Nanobody design against an ArnR1-like winged helix-turn-helix protein

The target was an ArnR1-like winged helix-turn-helix domain-containing protein, possibly just one domain of it. The site consisted mostly of helical surface, with a few loop residues.

Target sequence: MVVKRRSRLEVIMDIMFLIQSKGGKVKPTHILYGANLSHGVLKENLDFLISKDFIRRIGDDKRIFYEITKEGLSQINEFRRIQKFKNAFGID

Starting nanobody (VHH): QVQLQESGGGLVQPGGSLRLSCAASGSTISTYYVGWYRQPPGKQREWVATITPSGNTYYADSVKGRFAISRDNAKNTVYLQMNDLKPEDTAVYYCNAVNWFGNSWGQGTQVTVSS

Modelled complex:
């Protein structure tokens, strides 16, 4: 079965929702499997999210975690406000 | 938006079992990342377990091997099976569902483990 590719936005949001659903902090391997990503796609999107300060890398070489920042939470909230506005007016 | 209702809490002796339910309405639960959280008396809410839309499961170290999260999309419900309960598992348990359209919390259900 050919899996439909998610847009970059969909992948980014899935990563952030996974982290949020696990109390705001998650191991890289949990993101890989939980968001159904390849290692290359994971690296690209983690680098992007870190560069925007939406997540940060914490821990040491042996126990790496990613957590959502306040900026990341703010962006999720803004995204949802836009979706609610679209739904209220029937806009996709 | 999804609305969540927890049930199944109660008083149980150490070593006992309970099954919590998180029943969803207003939308299908199948697209949500669903987590169970708990708030022990006088402490902050802590993460317990998560099930993803694809069915992957994750657990906090303190409950691994004793708790099991599962989803029944036909009943629009997520469960937390809690086995070998200990006094430190005493808390209000909350379910949380998050996806593109929302971040919803239930009202909570009390679990008390006491000898």
């Amino acid at each position: 079965m050919v899996v439909k590719r998610r847009s970059r936005l969909e992948v980014i949001m899935d990563i952030m929702f996974l982290i949020q659903s696990k109390g705001g902090k998650v191991k890289p391997t949990h993101i890989l499997y939980g968001a159904n990503l390849s290692h290359g796609v994971l690296k690209e999107n983690l680098d992007f999210l870190i560069s925007k300060d939406f997540i940060r890398r914490i821990g040491d070489d042996k126990r790496i975690f990613y957590e959502i920042t306040k900026e990341g939470l703010s962006q999720i909230n803004e995204f949802r406000r836009i979706q609610k506005f679209k739904n209220a007016f029937g806009i996709d | 938006q999804v609305q969540l209702q927890e049930s199944g809490g109660g008083l149980v002796q150490p070593g006992g079992s309970l099954r919590l339910s998180c029943a969803a309405s207003g939308s299908t639960i199948s697209t949500y990342y669903v987590g169970w959280y708990r708030q022990p008396p006088g402490k902050q809410r802590e993460w317990v377990a998560t099930i993803t839309p694809s069915g992957n499961t994750y657990y906090a170290d303190s409950v691994k091997g004793r708790f099991a999260i599962s989803r029944d999309n036909a009943k629009n419900t997520v469960y937390l099976q809690m086995n070998d309960l200990k006094p430190e598992d005493t808390a209000v348990y909350y379910c949380n569902a998050v996806n593109w359209f929302g971040n919803s919390w239930g009202q909570g259900t009390q679990v008390t483990v006491s000898s």

Residues are numbered sequentially along each chain, with no antibody numbering scheme. All structures and effects on binding were computed from structure predictions, and none was measured. Each round made one substitution in the nanobody and compared it with the reference, the best design up to that point.

The first round, Thr52Trp in CDR2, sent computed binding sharply down. The threonine had only grazed target Leu18 and Gly34, and the variant could not be placed reliably, suggesting too little room for an indole ring.

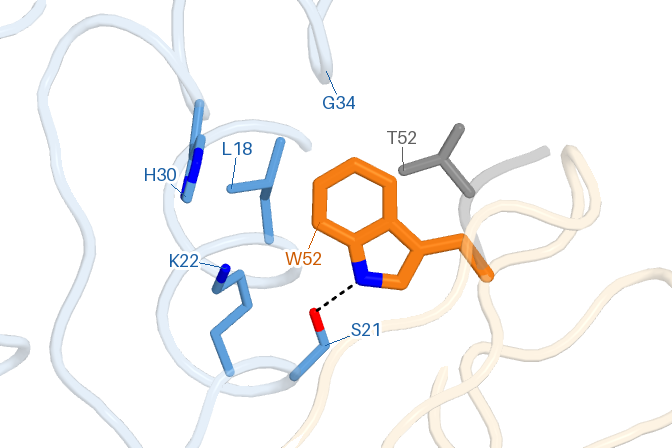
Thr52Trp near target Leu18, Ser21, Lys22, His30 and Gly34, with the old side chain gray, the new one orange and target residues blue. In every panel, a dashed line is a polar contact in that particular model; the text goes by what most predictions agree on, which may be fewer bonds.

With Gly102Ser in CDR3, predicted affinity decreased steeply. The glycine backbone had hydrogen-bonded to target Arg80, whereas the serine variant had no dependable pose. That bond may require a backbone shape or close approach that suits glycine.

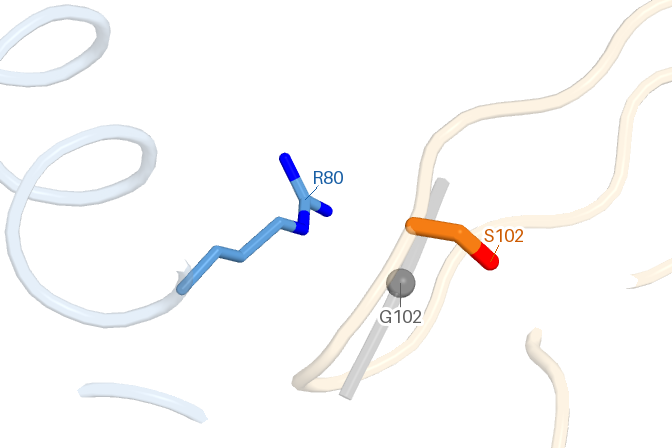
Gly102Ser beside target Arg80.

Gly35Asn in CDR1 made the modelled interface deteriorate badly. Gly35 had lain just within reach of target Ser21, and asparagine left the binding pose uncertain, perhaps because its amide was too large for the gap.

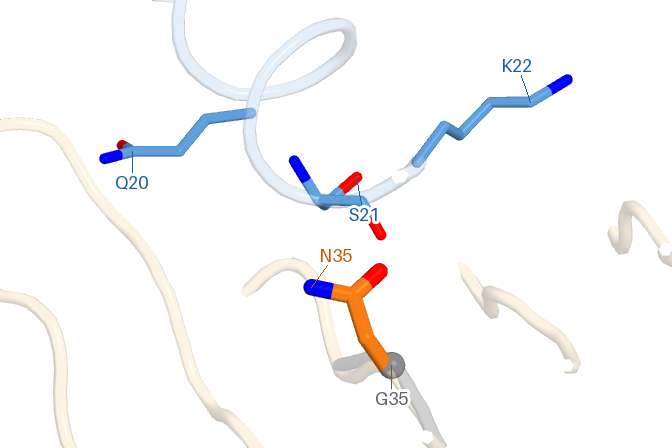
Gly35Asn, laid onto the reference pose, with target Gln20, Ser21 and Lys22.

Under Gly102His, computed binding went far down. No convincing complex was left to preserve the backbone bond to target Arg80. Since small and large replacements had fared alike, the loss of glycine itself was the likely cause.

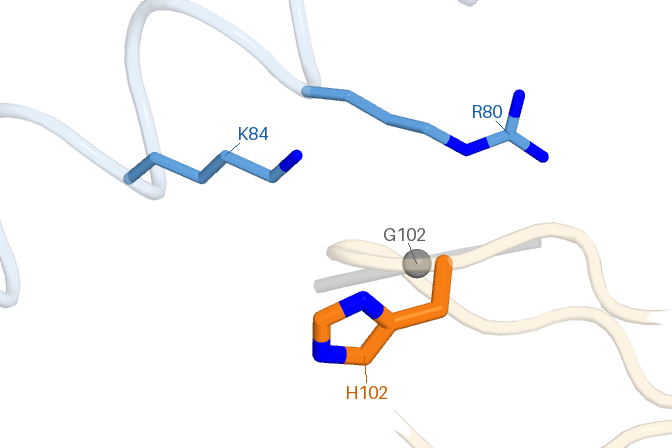
Gly102His near target Arg80 and Lys84.

Tyr58Leu in CDR2 increased predicted affinity and became the reference. Tyrosine had packed against target Lys22, His30 and Gly34 and hydrogen-bonded to the backbone of the latter two. Leucine rested on target His30 and Tyr33 instead. Nanobody Trp47 also reached His30, and Ser54 and Asn56 bonded to target Asn36, while Thr50 and Val98 lost some packing. The smaller side chain may have let CDR2 settle more favorably.

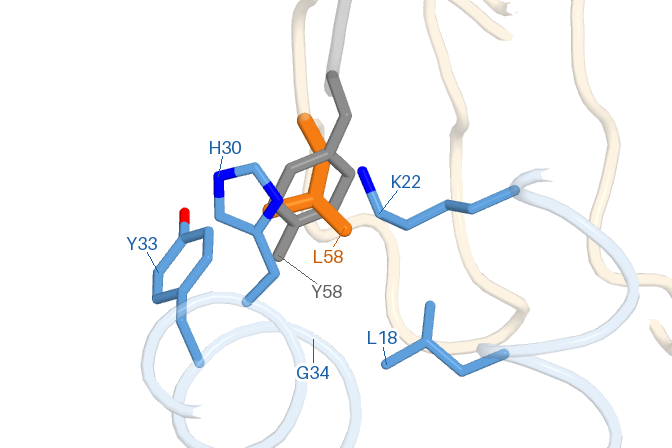
Tyr58Leu among target Leu18, Lys22, His30, Tyr33 and Gly34.

After Phe101Trp in CDR3, computed binding was about the same, and the reference stayed. Phenylalanine had packed on target Gln83, and tryptophan added Lys84 and Asn87. Covering more of this polar surface apparently brought no benefit.

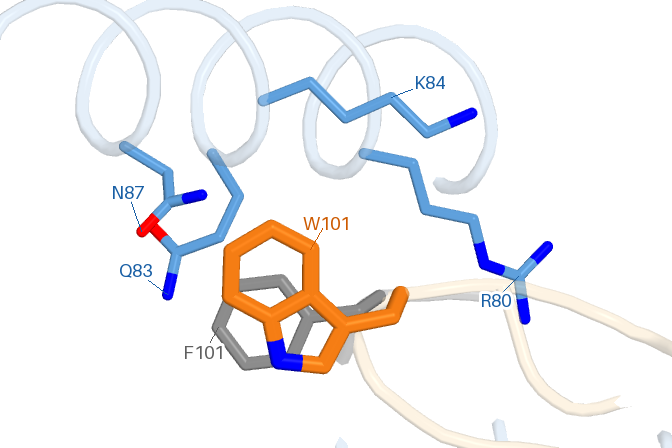
Phe101Trp with target Arg80, Gln83, Lys84 and Asn87.

Thr50Ser in CDR2 lowered predicted affinity and was discarded. Threonine had lightly touched target Leu18, Ser21 and Lys22, while serine hydrogen-bonded to the Ser21 backbone. The missing methyl group may have mattered more than that bond, by filling space or steadying the side chain.

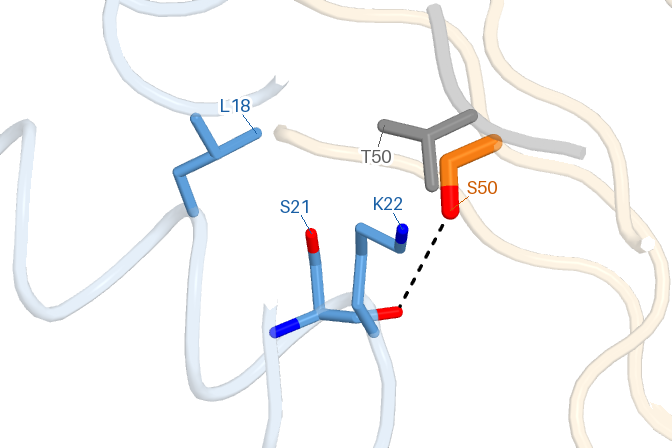
Thr50Ser next to target Leu18, Ser21 and Lys22.

Phe101Tyr left the modelled interface essentially unchanged and was not kept. Both rings packed on target Gln83, and the added hydroxyl found no partner on the target.

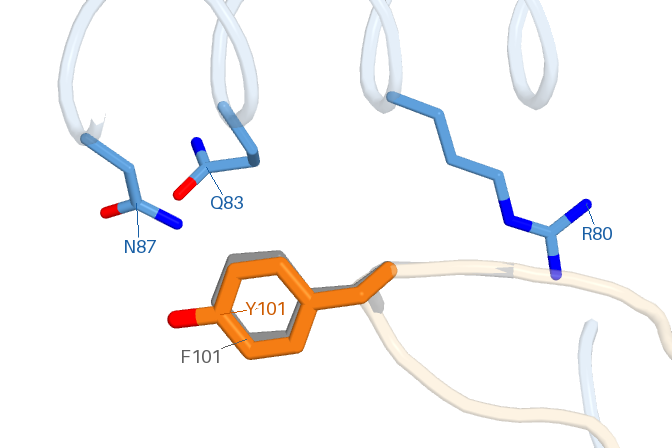
Phe101Tyr near target Arg80, Gln83 and Asn87.

With Leu58Thr, computed binding dropped heavily. Leucine had lain against target His30 and Tyr33, but the threonine variant had no trustworthy placement. Threonine was probably too short and polar to cover a patch that both leucine and tyrosine could reach.

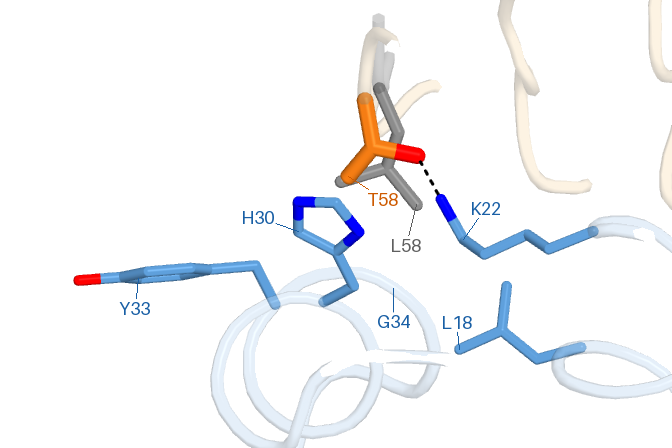
Leu58Thr among target Leu18, Lys22, His30, Tyr33 and Gly34.

Phe101Leu improved the modelled interface and was carried forward. Leucine gave up the packing on target Gln83 and only brushed Arg80, Lys84 and Asn87. Nanobody Val98 gained packing on target Ser21 and Asn103 on Gln20, while Trp100 lost target Leu9, Glu10 and Met13. Leucine's own contacts did not explain the gain, which may have come from a shift in CDR3.

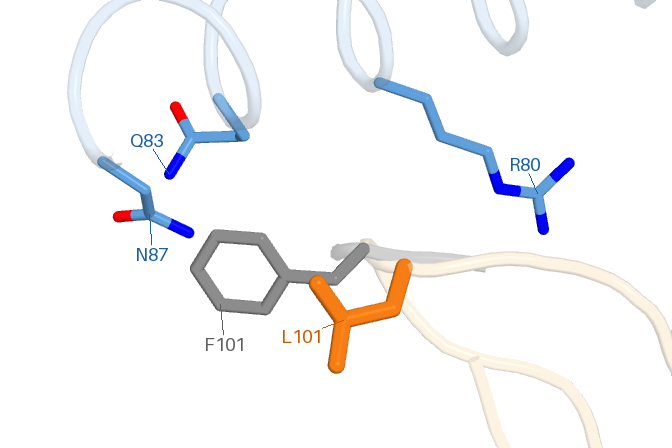
Phe101Leu with target Arg80, Gln83 and Asn87.

Tyr33Asp in the nanobody's CDR1 caused a large decrease in predicted affinity. The tyrosine had packed on target Asp14, Phe17 and Leu18 and hydrogen-bonded to Asp14. Aspartate gave no credible pose, plausibly because it stripped cover from a hydrophobic patch and set one negative charge near another.

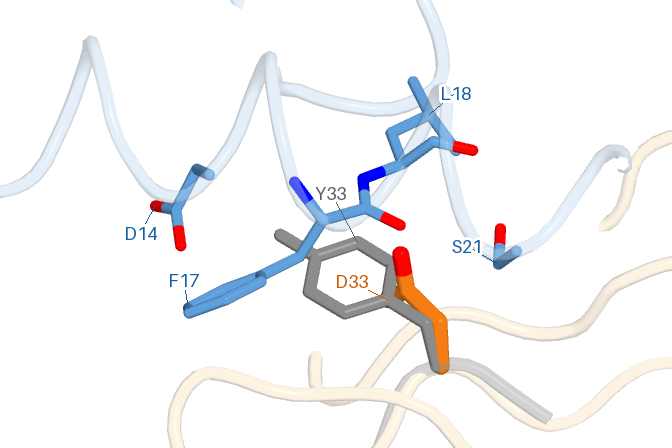
Nanobody Tyr33Asp, laid onto the reference pose, with target Asp14, Phe17, Leu18 and Ser21.

On Thr52Ile, the modelled interface deteriorated severely. Threonine had by now packed on target Gly34, and with isoleucine the complex became uncertain. As with tryptophan, excess size was a likely reason.

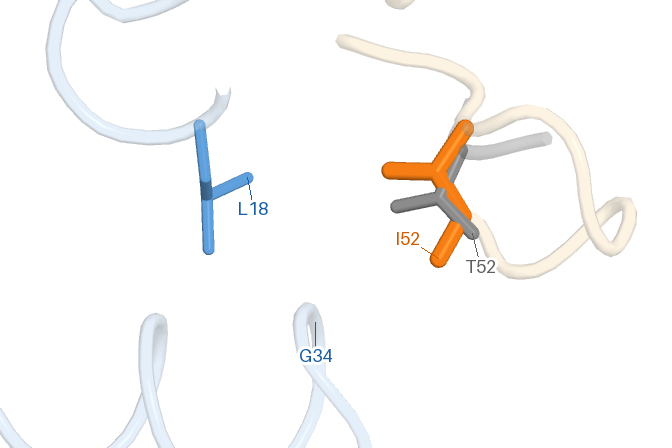
Thr52Ile beside target Leu18 and Gly34.

With nanobody Tyr33Trp, computed binding went up, giving a new reference. Tryptophan kept the packing on target Asp14, Phe17 and Leu18 without the hydrogen bond, suggesting that a broad aromatic face mattered more. Nanobody Asn56 gained a bond to the target Gly34 backbone and Asp61 a salt bridge with target Lys27, while the recent Val98 and Asn103 contacts lapsed.

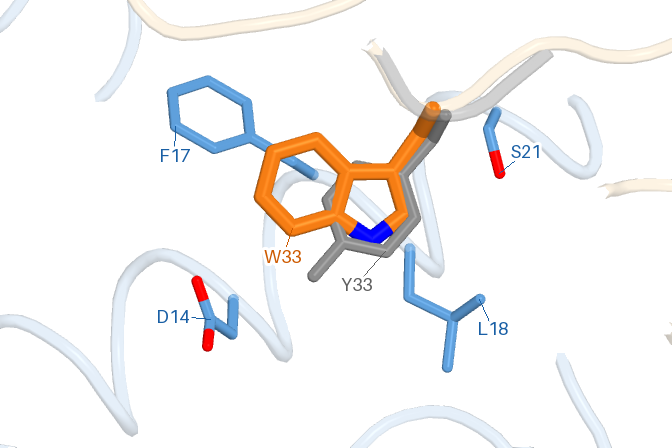
Nanobody Tyr33Trp against target Asp14, Phe17, Leu18 and Ser21.

Predicted affinity held about level with Thr52Val, so threonine stayed. Valine made only faint contact with target Leu18 and Gly34, where threonine had packed on Gly34. Nanobody Ser54 and Asn56 also lost their bonds to target Asn36, and Asn56 its bond to Gly34. Valine is close to threonine in size, which supported a size limit here.

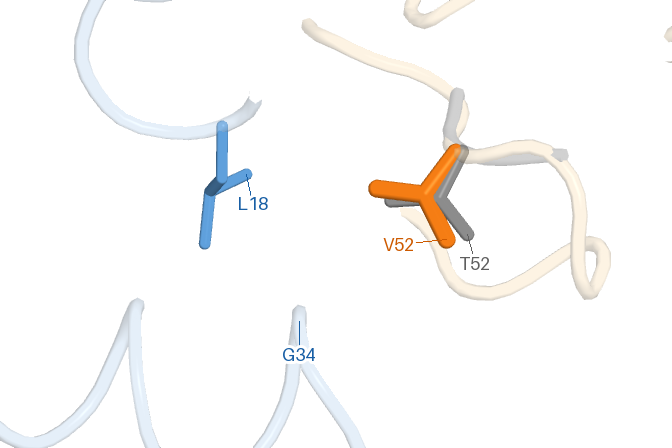
Thr52Val beside target Leu18 and Gly34.

Leu101Ile made little difference to computed binding, and leucine was retained. Isoleucine skimmed only target Arg80, where leucine had also skimmed Lys84 and Asn87. The two aliphatic residues seemed interchangeable at this loosely contacting position.

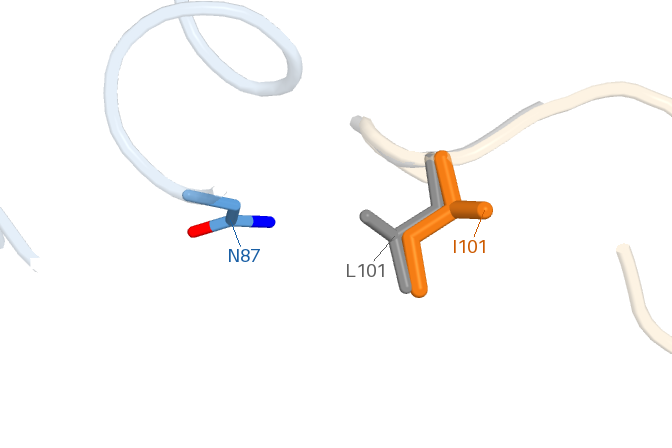
Leu101Ile near target Asn87.

The modelled interface improved with Gly35Ala, which joined the reference. Glycine had no consistent target contact, and alanine just reached target Ser21. Nanobody Thr50 gained a hydrogen bond to Ser21, while Tyr37 lost its packing and backbone bond with target Lys22. A methyl group may have filled a gap too small for asparagine, or stiffened the nanobody backbone.

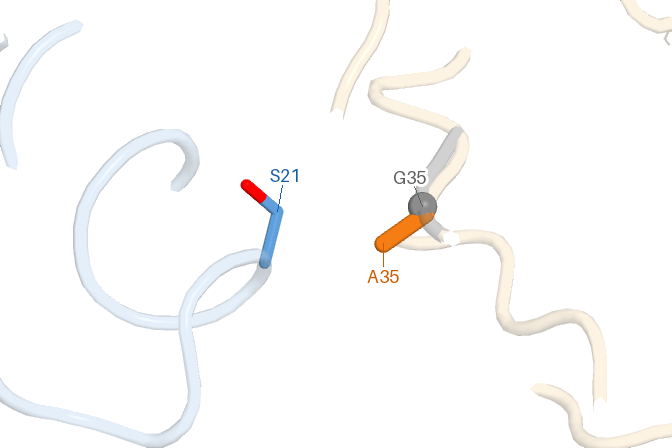
Gly35Ala next to target Ser21.

Asn56Val in CDR2 left predicted affinity roughly where it was and was not adopted. Asparagine had packed on target Tyr33 and bonded to its backbone and to Asn36, whereas valine packed on target Gly34. Nanobody Ser54 lost its bond to Asn36, and Leu58 its packing on target Tyr33. These contacts appeared dispensable, or were offset by the new packing.

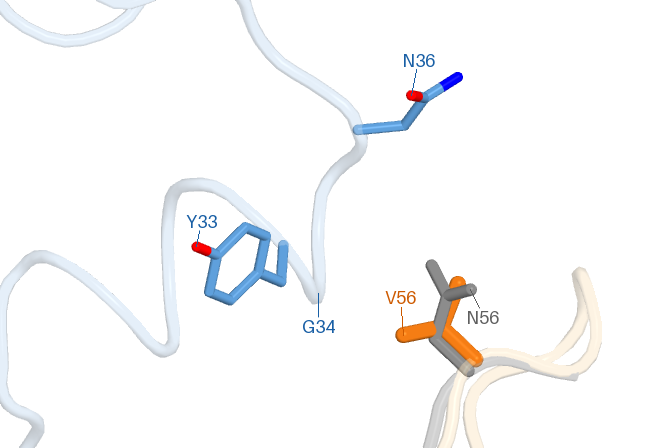
Asn56Val with target Tyr33, Gly34 and Asn36.

Computed binding was also steady after Ser54Val in CDR2, and serine remained. A hydrogen bond to target Asn36 gave way to a glancing contact, again suggesting that this bond contributed little.

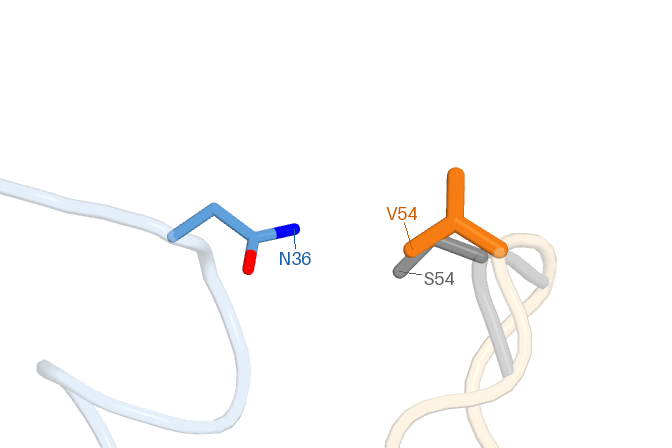
Ser54Val beside target Asn36.

The best design overall carried Tyr33Trp/Gly35Ala/Tyr58Leu/Phe101Leu. Its predicted affinity was far higher than that of the starting nanobody, and its interface was modelled with confidence.

Final nanobody: QVQLQESGGGLVQPGGSLRLSCAASGSTISTYWVAWYRQPPGKQREWVATITPSGNTLYADSVKGRFAISRDNAKNTVYLQMNDLKPEDTAVYYCNAVNWLGNSWGQGTQVTVSS

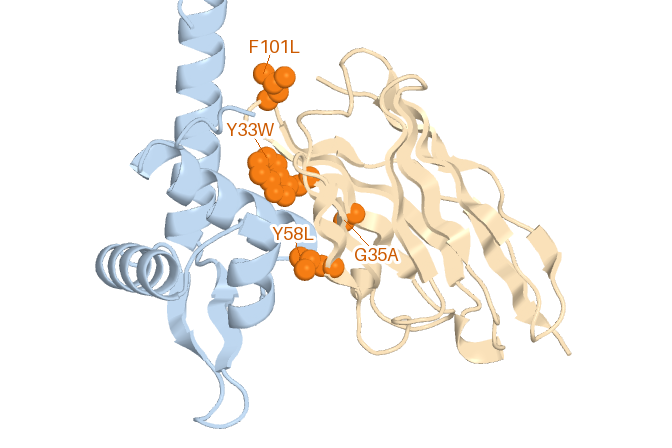
The final complex, with the target pale blue, the nanobody pale orange and the side chains that differ from the start as orange spheres.

Against this target, the predictions favored hydrophobic cover on two patches: a large aromatic at nanobody position 33, best as tryptophan, over target Asp14, Phe17 and Leu18, and leucine at 58 against target Leu18, His30 and Tyr33. Between them they favored small residues, with alanine at 35 and threonine at 50 near target Ser21, and threonine or valine at 52 near target Gly34. In CDR3 they favored glycine at 102, whose backbone bonded to target Arg80, and leucine or isoleucine over an aromatic at 101. The hydrogen bonds from positions 54 and 56 appeared optional.

Several unvaried nanobody residues also carried the modelled interface. Framework Tyr37 bonded to the backbone of target Ser21 and Gly23, and Trp47 packed on Lys22 and His30. In CDR3, Val98 and Trp100 both lay on target Phe17, and the Asn99 backbone bonded to Arg80. The predictions disfavored aspartate at 33, asparagine at 35, serine at 50, isoleucine or tryptophan at 52, threonine at 58, and either tested replacement of Gly102.